The target was a polymerase beta nucleotidyltransferase domain-containing protein.

Target sequence: MISVPLLSQEFAELASERGLVLGVLFGSQATGKTHAQSDIDIGFIAERRLGLREIAELQEELMTKTGYGNIELVDLKNAPPLLLKKVAEEGVLLYEQEVDLFNRFKVYSIKLYMEARPLYKLQGASIQSFIKRHA

Starting nanobody, numbered sequentially along the chain: QVQLQESGGGLVQAGGSLRLSCAVSGIAVSSASMYWYRQAPGKQRELVAIIQRRGYTHYADSAKGRFTISRDNTKNTVYLQMDNLKPEDTAVYYCNAKQGFASYWGQGTQVTVSS

Predicted structure:
Amino acid sequence: MISVPLLSQEFAELASERGLVLGVLFGSQATGKTHAQSDIDIGFIAERRLGLREIAELQEELMTKTGYGNIELVDLKNAPPLLLKKVAEEGVLLYEQEVDLFNRFKVYSIKLYMEARPLYKLQGASIQSFIKRHA
Amino acid sequence: QVQLQESGGGLVQAGGSLRLSCAVSGIAVSSASMYWYRQAPGKQRELVAIIQRRGYTHYADSAKGRFTISRDNTKNTVYLQMDNLKPEDTAVYYCNAKQGFASYWGQGTQVTVSS
């Protein structure tokens, strides 16, 4: 079982060093639907766009500091609306640079998803039509 | 005994394409984060692409839009599709598997892009 306080503490230390403004635990560890091999999914936002090496280094540092080997970092600035909605609905806050930042993120993410929702419904209907034609 | 074996390198004209393969034994590719690195002569090794355990992919700016990392769980193999190759892509390309705290490396495959 993972310790959210430990994750939050170690994330906050890295955030001050690397310019992270938001950290959110999501997925199975956030919902409690875990397996023996469950990943630790952490979404982040940084002040500036981080390069591939920087993200990989952050992930490794967090793994080392926490002792958890299955941490995967996801850059929320590059995430699609459906993933942002998942993080907003399921997420457990690890770190926010400013009070209420996560709440503002949630509002933004839900709005973005609702704006994209007609496209998702069209995609679903197209899949169902394909399945029916080839059944 | 985890083993990674790269293949698919070679000499190619600028603007051409190559697909690198990394055959993995000893672990399932789906249980690890898989990385492609490259190292040109006299330069530091640089990270090119990642495919995470859940399938999310990430690319260096130098590779974005031209390279695609993918995997085939049934063949236990990771690929790097490299399109619109440039002379500056000339390097030895290495496959790396990270599973928890363990890290496993292949021996590399040479890619040479002529102008």

All structures and binding outcomes here were predicted, not measured.

## Mutant 1

The binder received proline in place of Phe101, a CDR3 residue that rested against the target's Met63, Gly67, Tyr68 and Gly69. This mutant was predicted to bind far more loosely, so the starting nanobody remained the working design. No reliable pose emerged, perhaps because proline lacks the broad aromatic face and constrains the loop.

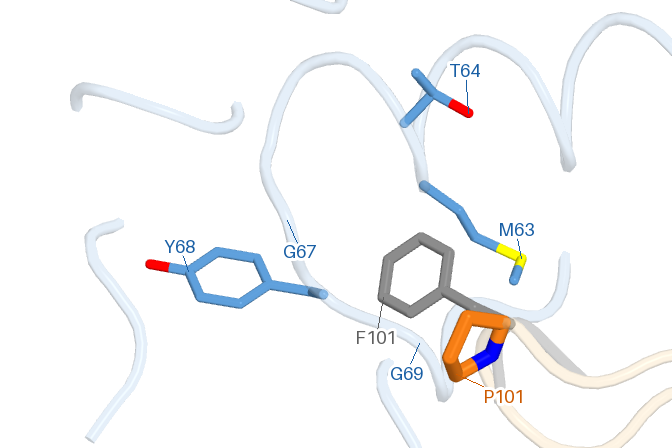
Proline (new side chain, orange) in place of Phe101 (old, gray), overlaid on the earlier pose near target Met63 and Tyr68 (blue). In every panel, a dashed line is a polar contact in that particular model; the text counts only contacts that most of the models share.

## Mutant 2

Four swaps put glycine in place of Ser33, tryptophan in place of Tyr35, glutamine in place of Arg53 and arginine in place of Lys98. Ser33 and Tyr35 had grazed target Glu72 and Gln59, respectively. Arg53 had salt-bridged target Asp39 and hydrogen-bonded to Gln37, Asn70 and Glu72, while Lys98 paired with target Glu60.

The computed verdict was a gain, and all four were kept. Trp35 lay against target Ala56, and Arg98 retained the Glu60 bridge. Gln53 lost the Asp39 bridge and Asn70 bond but kept its backbone bond to Glu72. Tryptophan's added packing may have helped, though no swap was isolated.

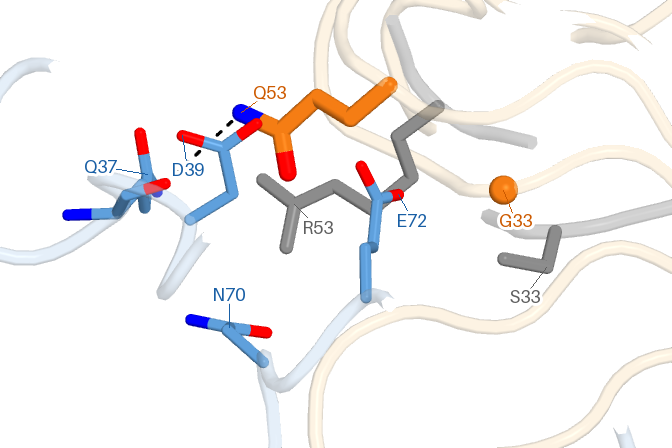
Glutamine in place of Arg53 and glycine in place of Ser33, near target Asp39 and Glu72.

## Mutant 3

This mutant carried aspartate in place of Gly33, lysine in place of Arg54, leucine in place of Tyr59 and glutamine in place of Gly100. On the target, Gly33 had brushed Glu72, Arg54 had bridged to Asp41, Tyr59 had skimmed Leu52, and Gly100's backbone had bonded to Asn70. According to the model, the set likely diminished binding greatly, and it was dropped. The pose was uncertain; repulsion between Asp33 and target Glu72 was one possible cause.

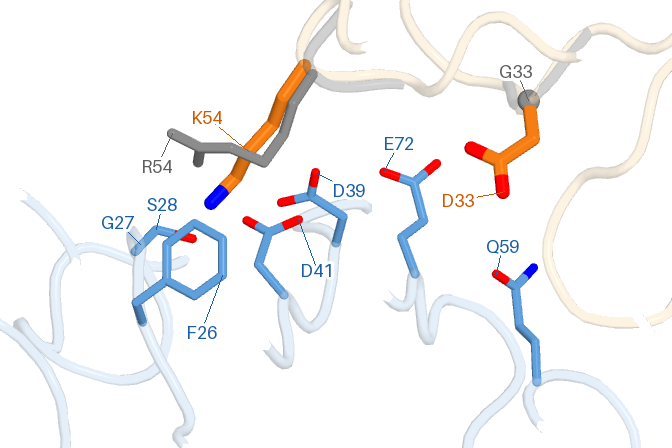
Lysine in place of Arg54 and aspartate in place of Gly33, overlaid on the earlier pose near target Asp41 and Glu72.

## Mutant 4

A single CDR2 swap put methionine in place of His58, which had touched target Leu52. Given this swap, the mutant was expected to far surpass the working design, and replaced it. Met58 reached target Ile55, Val74 and Asp75, while Gln52 gained a hydrogen bond to target Gln59 and Tyr56 met target Phe26. A flexible, nonpolar chain probably suited this largely hydrophobic patch better than a polar ring.

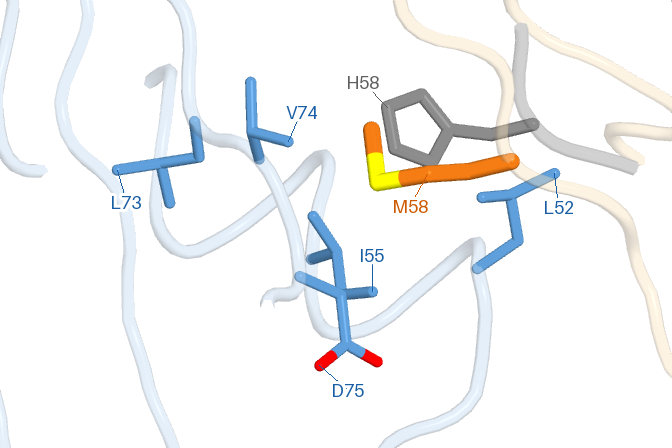
Methionine in place of His58, near target Leu52, Ile55 and Val74.

## Mutant 5

The binder took serine in place of Tyr56 and glutamine in place of Arg98. Tyr56 had covered target Phe26, Val74 and Leu83, and Arg98 had paired with target Glu60. Predicted binding was much looser, and neither swap was kept. No dependable complex was obtained, but losing the ring, the charge or both plausibly contributed.

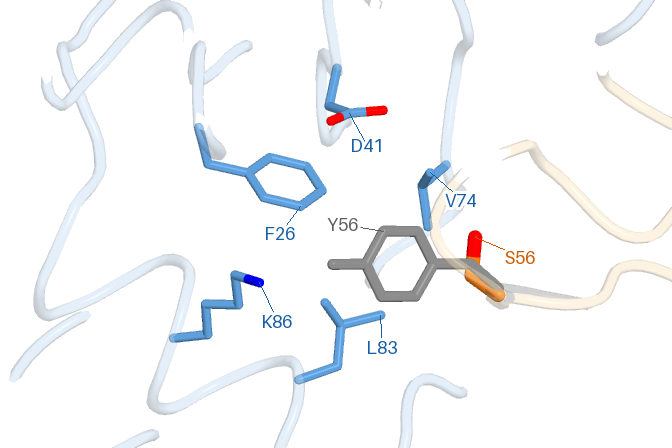
Serine in place of Tyr56, overlaid on the earlier pose near target Phe26, Val74 and Leu83.

## Mutant 6

Threonine in place of Gln52 accompanied three reversions: arginine in place of Gln53, histidine in place of Met58 and lysine in place of Arg98. Gln52 had hydrogen-bonded to target Gln59 and the Leu73 backbone. Elsewhere on the target, Gln53 had touched Asp39 and Glu72, Met58 the Ile55 patch, and Arg98 Glu60.

The modelled verdict was a large loss, with no trustworthy pose, and the working design stood. Threonine may have been too short to reach glutamine's partners, although the reversions also undid parts of earlier gains.

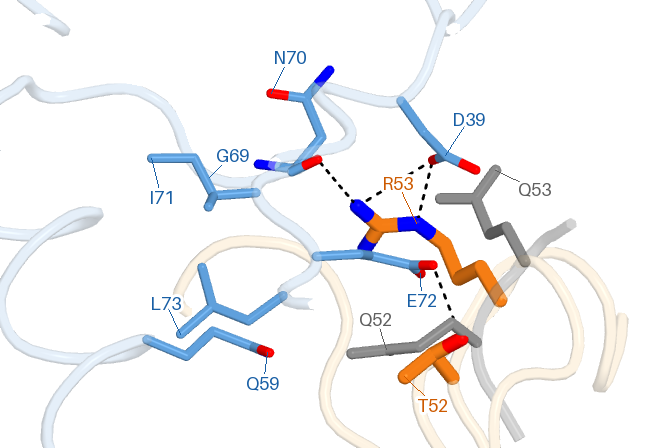
Arginine in place of Gln53 and threonine in place of Gln52, near target Asp39, Glu72 and Leu73.

## Mutant 7

The same swaps of Gln52, Gln53 and Met58, to threonine, arginine and histidine, came with arginine in place of Phe101, which had lain against target Met63 and Gly67 to Gly69. The model indicated that binding likely fell sharply, and the set was discarded. The binder could not be placed reliably, and any cost of exchanging the ring for a charge was inseparable from the CDR2 changes.

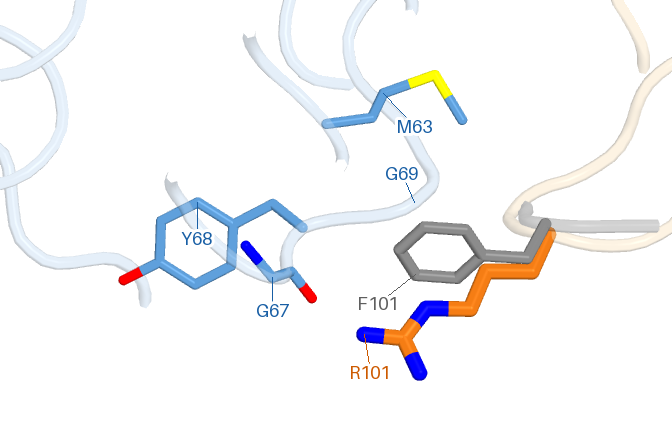
Arginine in place of Phe101, overlaid on the earlier pose near target Met63 and Tyr68.

## Mutant 8

Arginine went in place of Gln52, the partner of target Gln59, Glu72 and Leu73. Threonine went in place of Arg54, which had bridged target Asp39 and Asp41 and bonded to Ser28. With both, the mutant was expected to fall far short of the working design, which was retained. Its pose was unresolved. Arginine may have crowded the target strand, and threonine offered the aspartates no countercharge.

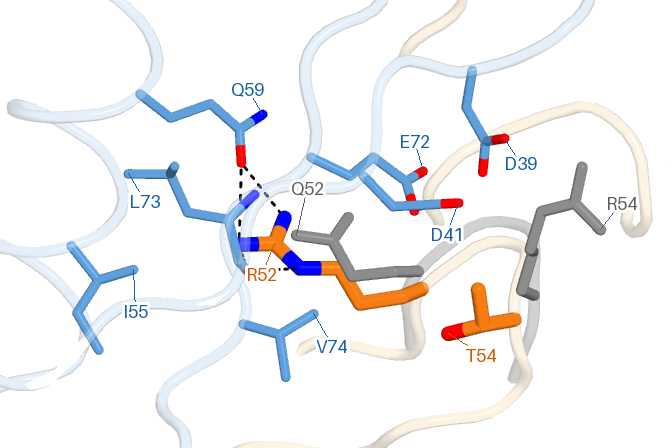
Arginine in place of Gln52 and threonine in place of Arg54, near target Asp39, Asp41 and Leu73.

## Mutant 9

Leucine was put in place of both Trp35, which had contacted target Ala56, and Phe101, which had covered the target's Met63 patch. The mutant was computed to bind far more weakly and was set aside. It had no convincing pose, possibly because the smaller side chains left both surfaces poorly covered.

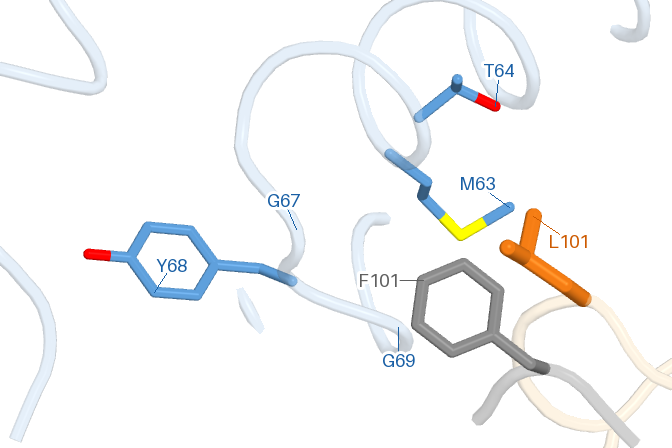
Leucine in place of Phe101, near target Met63, Tyr68 and Gly69.

## Mutant 10

The sole swap was isoleucine in place of Phe101, the ring against target Met63 and Gly67 to Gly69. The predicted verdict was a heavy loss, so phenylalanine stayed. Ile101 made a backbone-to-backbone hydrogen bond with target Gly69, which apparently could not compensate for the lost packing.

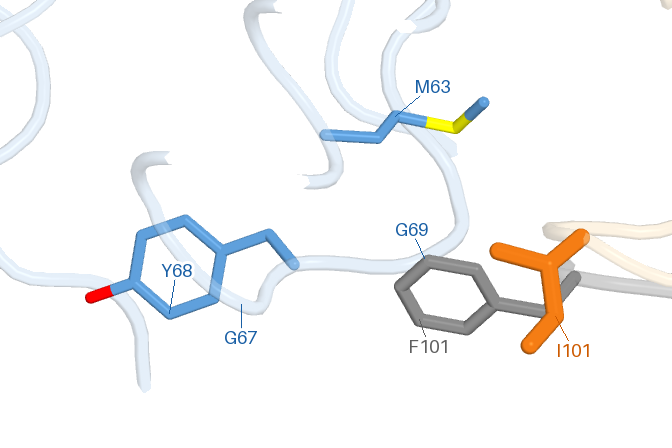
Isoleucine in place of Phe101, near target Met63 and Gly69.

## Mutant 11

This mutant had lysine in place of Arg54 and arginine in place of Tyr56. Arg54 had engaged target Ser28, Asp39 and Asp41 but sat near the like-charged Lys86; Tyr56 had touched target Phe26, Val74 and Leu83. By the model's account, the pair likely enhanced binding, and it entered the working design.

Lys54 kept both aspartate bridges, losing the Ser28 bond and the close approach to Lys86. Arg56 still lay on Phe26 and Val74 and added a bridge to Asp41. Met58 shifted from target Ile55 to Leu52, Gly100 regained its bond to target Asn70, and Gln52 lost its bond to target Gln59. Better charge matching probably explained the joint gain.

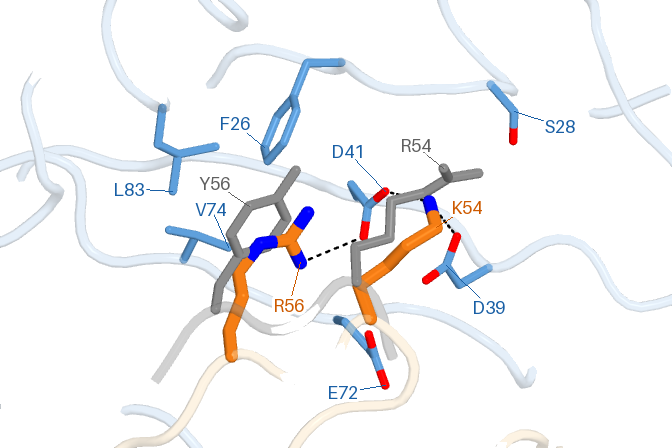
Arginine in place of Tyr56 and lysine in place of Arg54, near target Phe26, Asp39 and Asp41.

## Mutant 12

Lysine was introduced in place of Gln53, which had touched target Asp39 and Glu72, and arginine in place of Met58, which had rested on target Leu52. Given these swaps, binding was expected to fall well below that of the working design, and both were rejected. Lys53 gained a bridge to Asp39 as Lys54 lost its own, and Gly100's bond to target Asn70 disappeared. Arg58 still touched Leu52. The lysines may have competed for one carboxylate, while arginine brought charge to a nonpolar site.

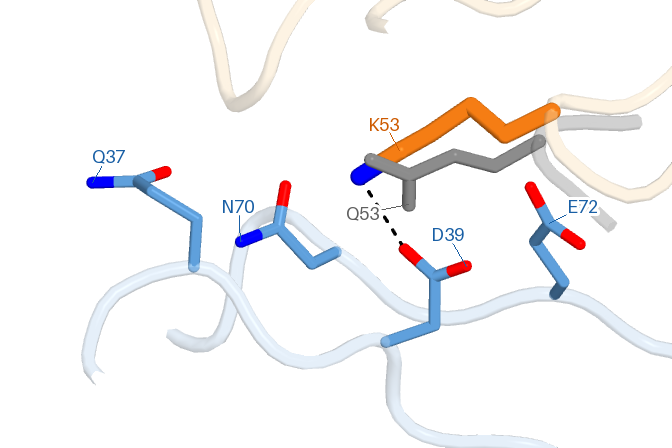
Lysine in place of Gln53, near target Asp39 and Glu72.

## Mutant 13

Leucine in place of Ile50, a contact of target Leu52, was paired with tyrosine in place of Arg56, a contact of target Phe26, Val74 and Asp41. The mutant was predicted to bind more loosely and was not adopted. Leu50 kept the Leu52 contact and Tyr56 recovered target Leu83, but position 56 lost its salt bridge. That loss was a plausible cause, though other contacts also shifted and leucine's share was unknown.

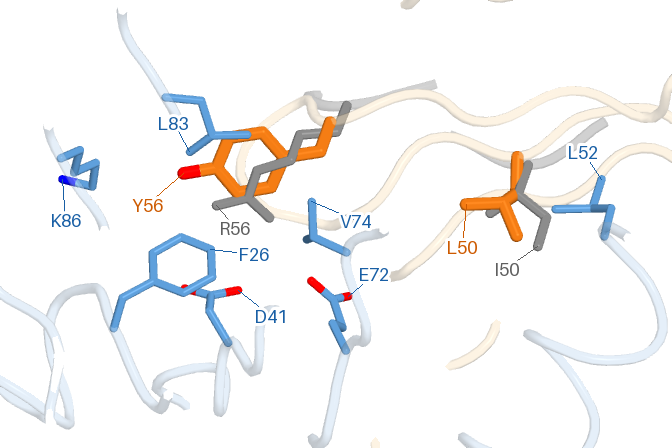
Tyrosine in place of Arg56 and leucine in place of Ile50, near target Asp41, Leu52 and Leu83.

## Mutant 14

The swaps were aspartate in place of Gln52, which had touched target Glu72 and Leu73, and arginine in place of Lys54, which had bridged target Asp39 and Asp41. The computed verdict was a large loss, leaving the working design unchanged. No credible pose was found. Aspartate may have been repelled by target Glu72, and arginine by target Lys86.

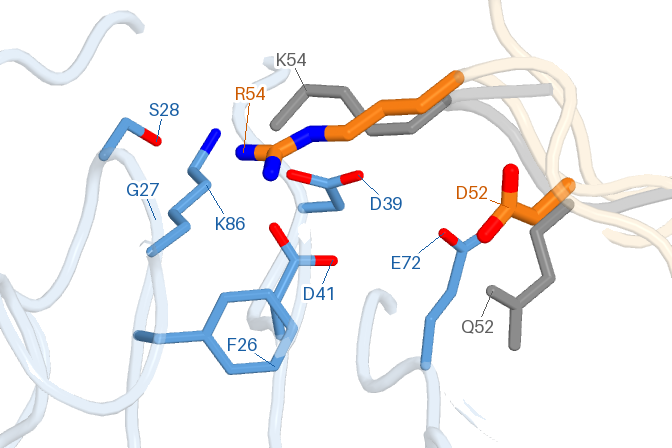
Arginine in place of Lys54 and aspartate in place of Gln52, overlaid on the earlier pose near target Asp41, Glu72 and Lys86.

## Mutant 15

Leucine in place of Phe101, still seated on the target's Met63 patch, was now tested alone. The model suggested that it likely weakened binding, and phenylalanine was kept. Leu101 reached only target Gly69, implying that hydrophobicity was insufficient without the ring's breadth.

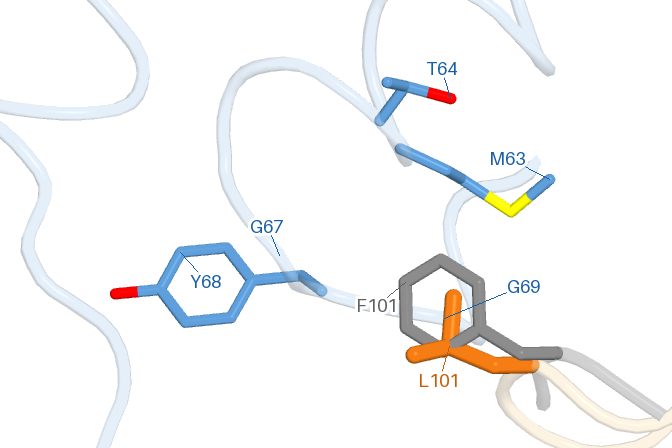
Leucine in place of Phe101, beside target Met63, Gly67 and Gly69.

## Mutant 16

The binder received threonine in place of Gln52, which had bonded to the target's Leu73 backbone, and lysine in place of Arg98, the partner of target Glu60. With this pair, the mutant was expected to trail the working design by a wide margin and was dropped. Its placement was uncertain. Because lysine had bridged Glu60 in the starting design, threonine seemed the likelier cause.

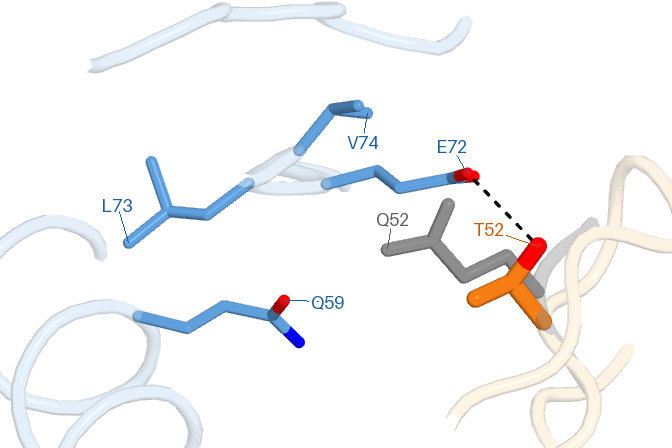
Threonine in place of Gln52, near target Glu72 and Leu73.

## What the predictions favored

The best design was mutant 11, which also carried the swaps of mutants 2 and 4. It had a confidently modelled interface and was predicted to bind far better than the starting nanobody.

Final sequence: QVQLQESGGGLVQAGGSLRLSCAVSGIAVSSAGMWWYRQAPGKQRELVAIIQQKGRTMYADSAKGRFTISRDNTKNTVYLQMDNLKPEDTAVYYCNARQGFASYWGQGTQVTVSS

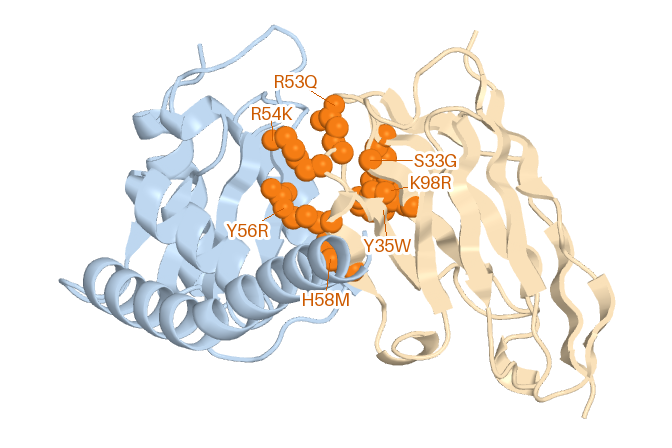
The final complex, with the target pale blue, the binder pale orange and side chains that differ from the start as orange spheres.

The predictions favored a CDR2 that matched both acidic and nonpolar surfaces. Positive Lys54 and Arg56 faced target Asp39 and Asp41, with the arginine also lying across Phe26 and Val74. Hydrophobic Ile50 and Met58, with framework Leu47, surrounded target Leu52, while Gln52 and the backbone of Gln53 hydrogen-bonded to the target strand at Leu73 and Glu72. Elsewhere, they favored aromatic Phe101 on the target's Met63 patch, and the best design set Trp35 against target Ala56 and positive Arg98 against target Glu60.

They disfavored replacing binder Phe101, even with aliphatic residues. Combinations that replaced Gln52, removed the charge at binder position 54 or 98, or added positive charge at both 53 and 58 were also predicted to bind far worse.